# Changing a nanobody against an OmpH family protein

The target is an OmpH family outer membrane protein from Phaeodactylibacter sp., possibly a single domain of it.

Target sequence: MKKGLLILFLGGLFLPWNCKQDNRQPPGREEVFAIRDSLRNELLLRIGRAQQEINRQAEAMKNRAFDADQATARRLNQKARTVETAYEKLERQAQILVADSLMGDWSILEQETELLINEVSRELKTPF

Starting nanobody (VHH) sequence: EVQLVESGGGLVQAGGSLRLSCVASGITFGLGLMAWYRQPPGNERDWVATIYYDVTDYADSVKGRFTVSRDNAKNTLYLQMNSLEPEDTATYYCWDFRNKIWGQGTLVTVSS

Here is the predicted structure of the unmutated complex.
Amino acid sequence: MKKGLLILFLGGLFLPWNCKQDNRQPPGREEVFAIRDSLRNELLLRIGRAQQEINRQAEAMKNRAFDADQATARRLNQKARTVETAYEKLERQAQILVADSLMGDWSILEQETELLINEVSRELKTPF
Amino acid sequence: EVQLVESGGGLVQAGGSLRLSCVASGITFGLGLMAWYRQPPGNERDWVATIYYDVTDYADSVKGRFTVSRDNAKNTLYLQMNSLEPEDTATYYCWDFRNKIWGQGTLVTVSS
Repeated sequence: MKKGLLILFLGGLFLPWNCKQDNRQPPGREEVFAIRDSLRNELLLRIGRAQQEINRQAEAMKNRAFDADQATARRLNQKARTVETAYEKLERQAQILVADSLMGDWSILEQETELLINEVSRELKTPF
Repeated sequence: EVQLVESGGGLVQAGGSLRLSCVASGITFGLGLMAWYRQPPGNERDWVATIYYDVTDYADSVKGRFTVSRDNAKNTLYLQMNSLEPEDTATYYCWDFRNKIWGQGTLVTVSS
């Protein structure tokens, strides 16, 4: 019991004196922009993949609706329109990521973009 | 009305290079999410590459040999094809995901 508590305190000591990575100069403007550009490109890739999946699923729903009874066809076509609206939401977000704001807070933009992508993914997984 | 017109296809020897163009007309600013597909003779259309702004993705069979790019001022999509193989013989199409349209295609024939 008491020896375990000493080990925990010694574990804390390993970090302060062994860590020299904090001695690096802070990143310059060029390094910060490179990190931001990498994050933007990752989000754009995910947006594009979500848009491709929207198109695939919307077409599948419309094809099924063609052969379905009237009530099922209406439900499928309504779901297809819902997911197609998500396509335009994603496009607007991509335009913000590209056009905005070397001056903006990219952590907020990243969080908003991830929330939108996750919301669209959940909508695509909802049964029709 | 949005239209896509591919060009730059032709006959090329294996190991050669070719650059395809896809000119979009009737669009506003920006091409959005675009792709290249190809249809080998007697086969179905296969995905080749996708571009969204500066972000690209490639089918494994063309990775490292093909490069997709865009010129927004000209509303033009490009496919640079290097180290061509006979298996690359196909009609190449561009695709606009937003407007859900194909171009007419351009034939690429790679001879041994």

The site on the target is helical. L44, L45, I47, G48, A94 and V98 provide a nonpolar surface, accompanied by polar and charged residues including R40, N41, R49, Q51, Q52, N55, R56, E59, Y87 and E91. The binder approaches with its three loops, CDR1, CDR2 and CDR3. Numbering is sequential along each chain and follows no antibody scheme.

All structures and outcomes here are computed rather than measured, so real binding may differ. Each candidate is made from, and compared with, the incumbent, the best design so far.

## Y53F

Does Y53F confer improved recognition of the target? No, predicted recognition worsens. In CDR2, Y53 rests against target L44, A94 and V98 and hydrogen bonds to E91. Phenylalanine keeps that packing and adds target Q95, but has no hydroxyl for the bond. Binder Y52 also lets go of target E91, while binder R98 gains a salt bridge to it, apparently too little compensation.

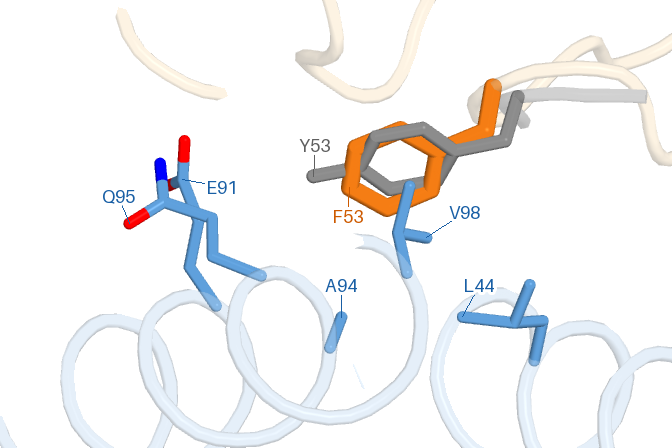
Y53F, with the old side chain in gray, the new one in orange, and target L44, E91, A94, Q95 and V98 in blue. Throughout, dashed lines are the polar contacts of just the one model drawn; the text counts only contacts that most of the models share.

## Y53W

Quick sanity check on Y53W: gain, loss, or wash? A large predicted loss. The binder can no longer be placed reliably. Tryptophan may be too bulky for the space beside target L44, A94 and V98, and it lacks the hydroxyl that reaches E91.

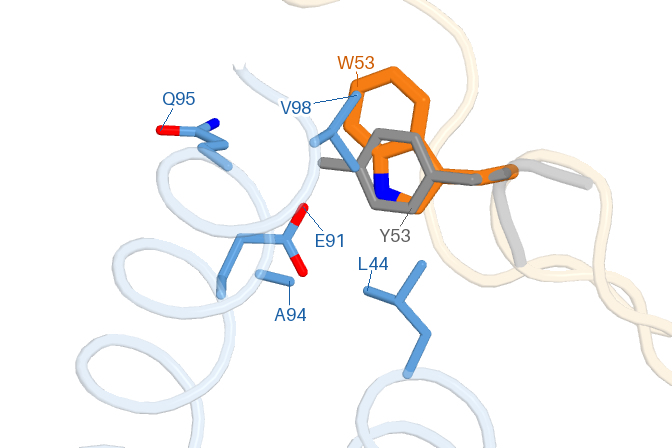
Y53W beside target L44, E91, A94, Q95 and V98.

## Y52V

Does Y52V compromise binding relative to the incumbent? Yes, modelled binding suffers. Y52 in CDR2 covers target L44, I47, G48, E91 and A94 and hydrogen bonds to E91. Valine reaches only L44, suggesting it is too short. Binder Y53 also loses its bond to target E91, although binder R98 forms a salt bridge there.

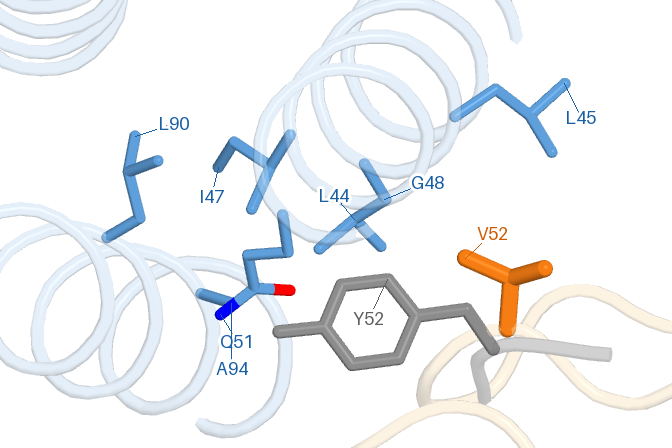
Y52V among target L44, I47, G48, Q51 and A94.

## L33P

Does L33P improve recognition of the target? No, recognition is predicted to be far worse. L33 in CDR1 lies against target G48 and Q52. With proline, no dependable arrangement emerges. Its ring has less reach and restricts the backbone, either of which could spoil the fit.

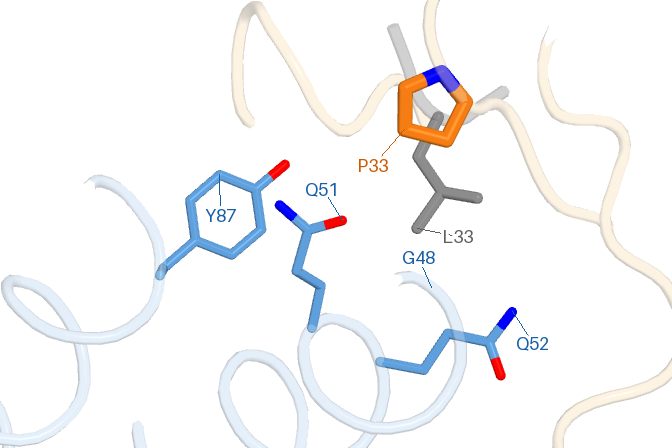
L33P with target G48, Q51, Q52 and Y87.

## V55T

Is V55T a gain, a loss, or a wash? A large computed loss. V55 in CDR2 nestles against target N41, L44 and L45. Threonine is similar in shape but trades a methyl for a hydroxyl, and the binder's placement becomes uncertain. A polar group is probably unwelcome beside two leucines.

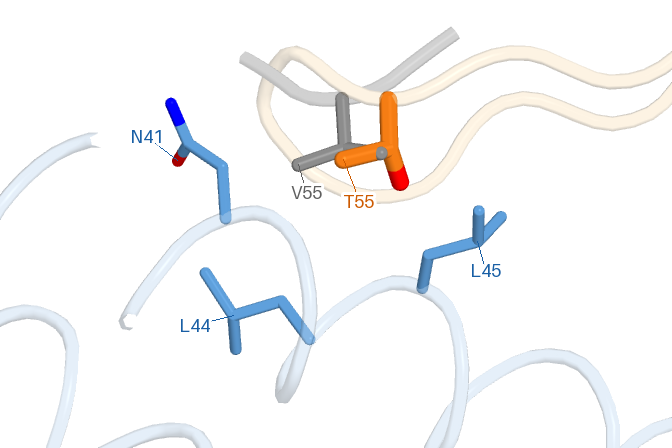
V55T next to target N41, L44 and L45.

## F97N

Does F97N compromise binding? No, it is a predicted improvement. F97 in CDR3 contacts target Q52 and hydrogen bonds to N55 through its own backbone. Asparagine keeps both interactions and adds a side-chain bond to N55, so an amide seems better suited to this polar patch.

Elsewhere, binder Y37 gains a hydrogen bond to target Q52, and binder D57 and K100 settle against target L45 and N55, respectively. Some packing on target E91 and Y87 is lost. F97N is carried forward.

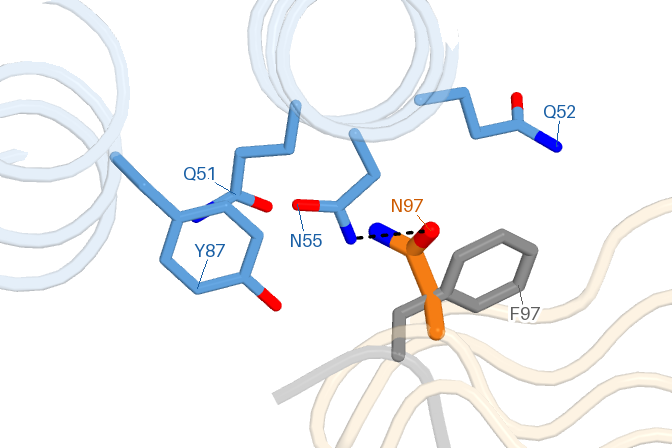
F97N with target Q51, Q52, N55 and Y87.

## Y52R

Does Y52R confer better recognition? No; predicted recognition is essentially unaffected, and the incumbent stays. Binder Y52 now hydrogen bonds to target Q51 and E91. Arginine keeps the Q51 bond and A94 contact and forms a salt bridge with E91, but gives up L44, I47 and G48.

The binder shifts: its L31 and W47 meet target V98 and Q52, while its L33 loses its packing and its Y53 the bond to E91. These gains and losses appear to cancel.

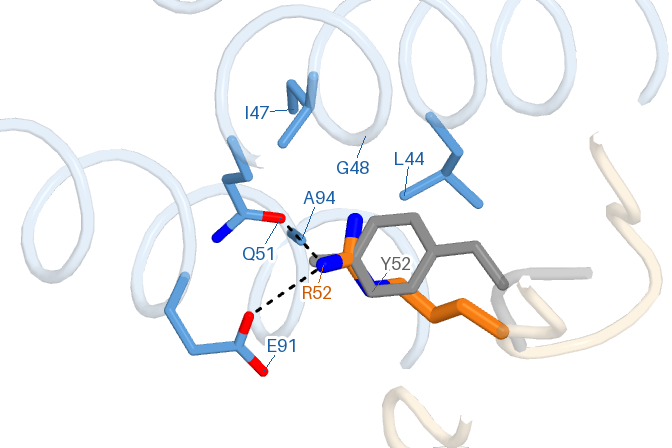
Y52R among target L44, I47, G48, Q51, E91 and A94.

## Y52D

Quick check on Y52D: gain, loss, or wash? A heavy loss in the prediction, with no trustworthy complex to inspect. Aspartate lacks tyrosine's reach across the nonpolar surface and would put a negative charge near target E91. That may explain why it fares poorly where long, positive arginine is tolerated.

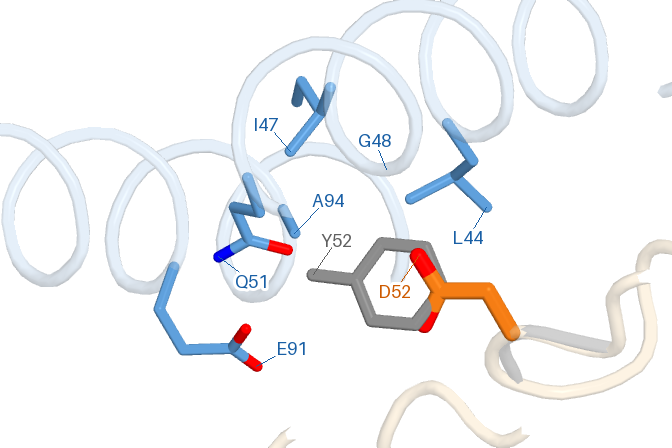
Y52D laid onto the earlier design's pose, with target L44, I47, G48, Q51, E91 and A94.

## D54Y

Does D54Y weaken binding relative to the incumbent? No, binding is expected to improve. D54 in CDR2 only grazes target N41. Tyrosine hydrogen bonds to target R40 and lies against V98. Its ring and hydroxyl plausibly suit a spot where nonpolar and charged surfaces meet. D54Y joins F97N in the incumbent.

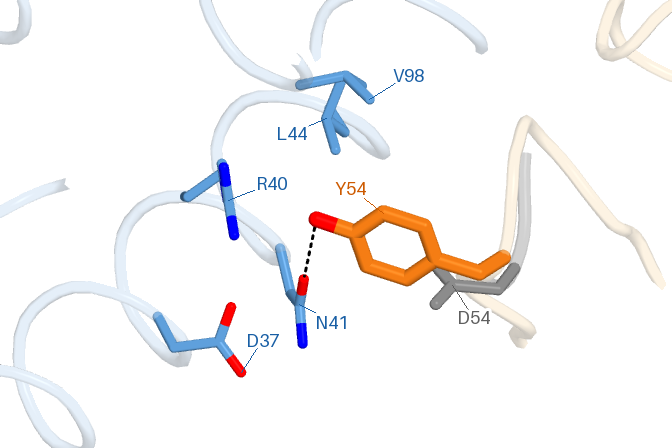
D54Y near target D37, R40, N41, L44 and V98.

## K100Y

Does K100Y improve recognition of the target? Yes, predicted recognition improves. K100 in CDR3 touches target N55 and forms a salt bridge with E84, but sits near the target's positive K62. Tyrosine instead lies along target N55, R56 and E59. Broader packing and relief from repulsion probably outweigh the lost salt bridge.

Binder Y52 and N97 also gain packing on target Q51 and N55, respectively, though Y52 loses its bond to target E91. K100Y is kept, making the incumbent D54Y/F97N/K100Y.

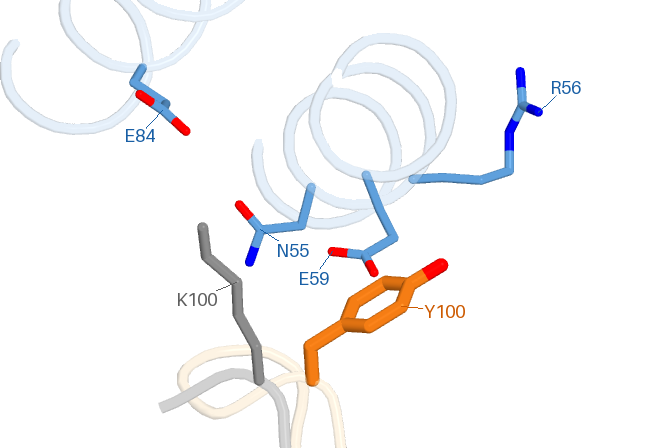
K100Y with target N55, R56, E59 and E84.

## L33N

Gain, loss, or wash for L33N? A large predicted loss. Leucine's packing on target G48 and Q52 gives way to hydrogen bonds with Q51, Q52 and the G48 backbone. More bonds form elsewhere, but binder Y37 loses its bond to target Q52, and binder Y52 its packing on target L44 and Q51. Polar groups must shed water to enter an interface, so the new bonds may not repay the lost packing.

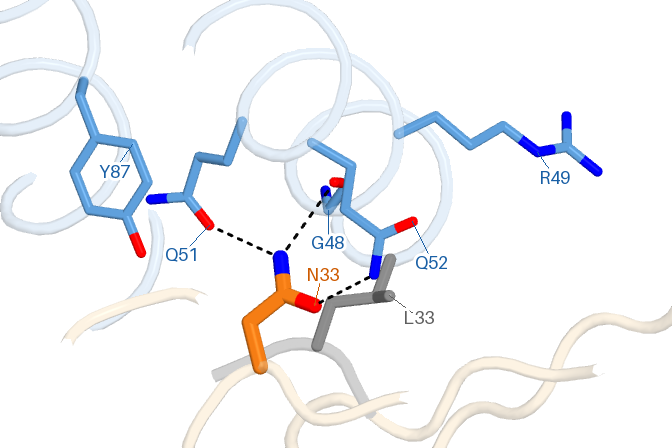
L33N beside target G48, R49, Q51, Q52 and Y87.

## N97A

Does N97A compromise binding? Yes, severely, according to the prediction. Binder N97 rests on target Q52 and N55, bonding to the Q51 backbone through its side chain and to N55 through its own backbone. Alanine leaves the docking uncertain. Since both alanine and phenylalanine fare worse, asparagine's advantage probably lies in its amide and not just its smaller size relative to the ring.

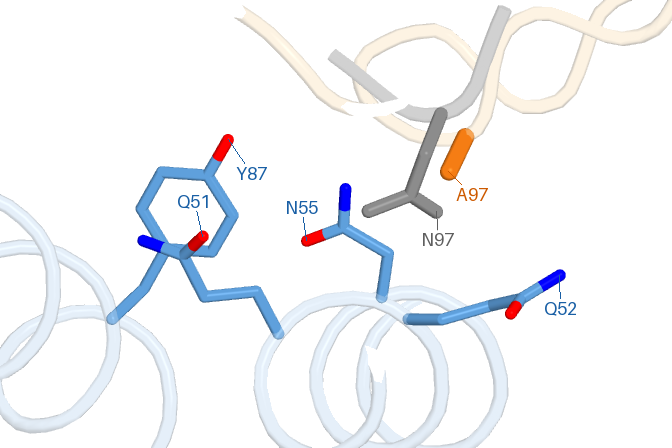
N97A laid onto the earlier design's pose, with target Q51, Q52, N55 and Y87.

## W95T

Does W95T confer improved recognition? No, modelled recognition falls sharply. W95 in CDR3 only brushes target Q52, and threonine makes no lasting contact. Binder Y52 and N97 each lose an interaction with target Q51, while Y52 regains its bond to target E91. These contacts hardly explain so large a drop; tryptophan may support the binder's own loops.

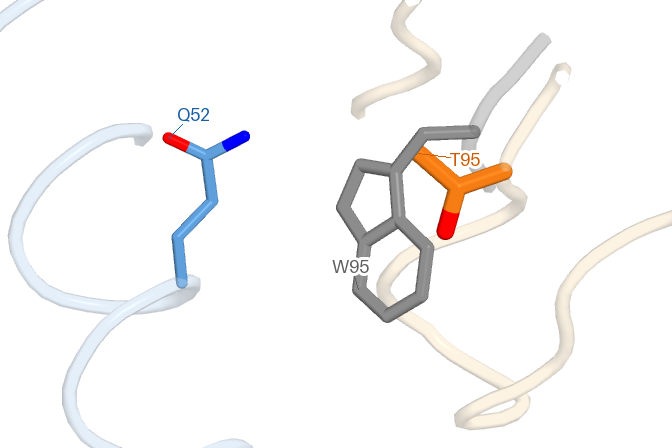
W95T near target Q52.

## T56N

Quick sanity check on T56N: gain, loss, or wash? A predicted loss. T56 in CDR2 has only marginal contact with target L45, and asparagine has no consistent partner on the target. The contacts do not explain this result.

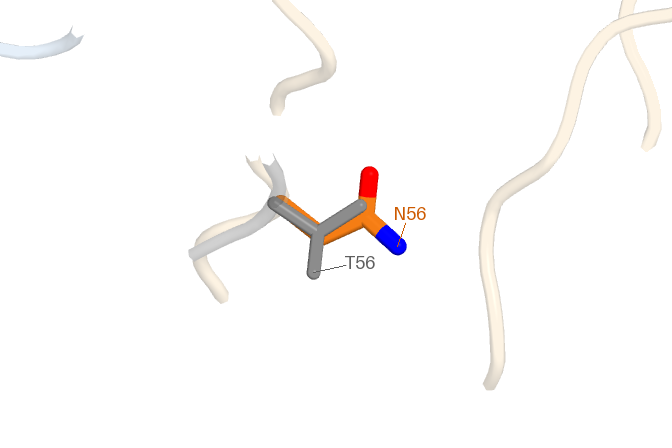
T56N, with no target residue close enough to be drawn.

## R98T

Does R98T compromise binding? No, predicted binding roughly matches that of the incumbent, which stays. By now, R98 in CDR3 merely skims target N55 and Y87, and threonine skims Y87 alone. There seems to be little to lose here.

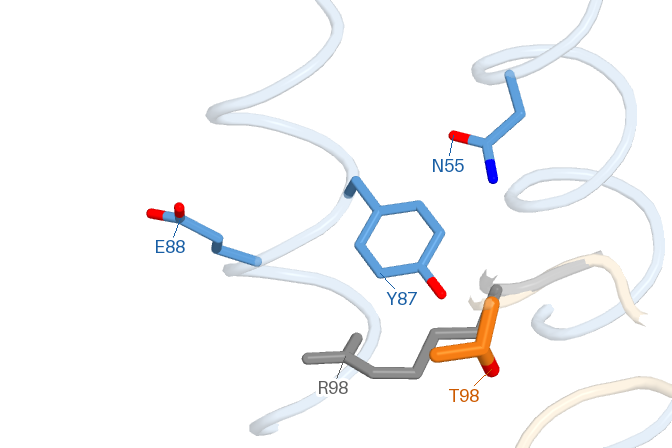
R98T with target N55, Y87 and E88.

## L33M

Does L33M improve recognition of the target? No, computed recognition is much worse. Methionine keeps leucine's contacts with target G48 and Q52 and adds R49, while binder N97 loses its packing on target N55. The contacts leave the size of the loss unexplained. Together with proline and asparagine, this suggests that the position needs leucine's particular branched shape.

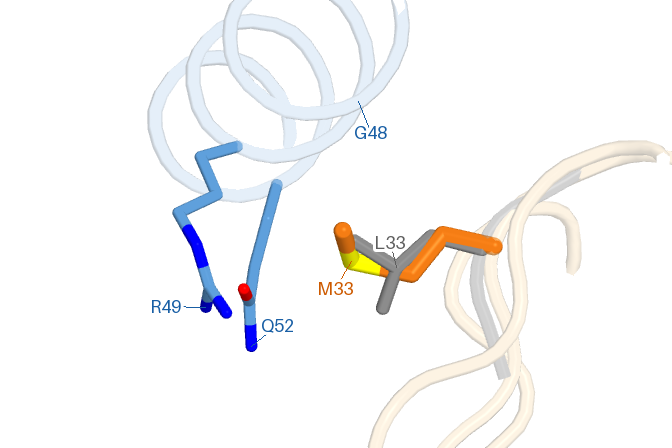
L33M beside target G48, R49 and Q52.

## D54Y/F97N/K100Y

The best design overall carries D54Y/F97N/K100Y. It is predicted to bind far better than the starting nanobody, and its interface is modelled with confidence.

Final sequence: EVQLVESGGGLVQAGGSLRLSCVASGITFGLGLMAWYRQPPGNERDWVATIYYYVTDYADSVKGRFTVSRDNAKNTLYLQMNSLEPEDTATYYCWDNRNYIWGQGTLVTVSS

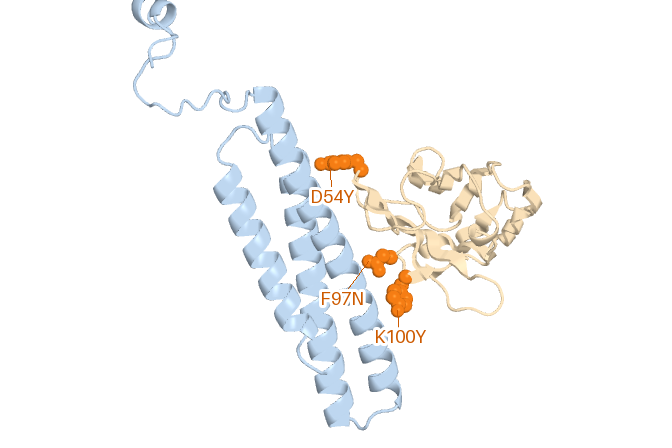
The whole final complex, with the target pale blue, the binder pale orange and the side chains of D54Y/F97N/K100Y as orange spheres.

## What this target wants from a binder

The predictions favor a CDR2 that covers the target's nonpolar surface and bonds to its polar neighbors. Tyrosines at binder positions 52, 53 and 54 do both, hydrogen bonding to target Q51, to E91, and to R40 and N41, respectively. Binder V55 supplies nonpolar contact with target L44 and L45, and binder D57 forms a salt bridge with target R49.

Further along the site, they favor leucine at binder position 33 against target G48 and Q52, asparagine at 97 beside target Q51 and N55, and tyrosine at 100 along target N55, R56 and E59. The binder's framework Y37 adds a bond to target Q52.

Arginine at 52 and threonine at 98 are tolerated without predicted benefit. The binder changes to avoid are short side chains at 52, phenylalanine or tryptophan at 53, a polar group at 55, loss of the amide at 97, and proline, asparagine or even methionine at 33. The predictions also favor keeping binder W95 and T56, however little they touch the target.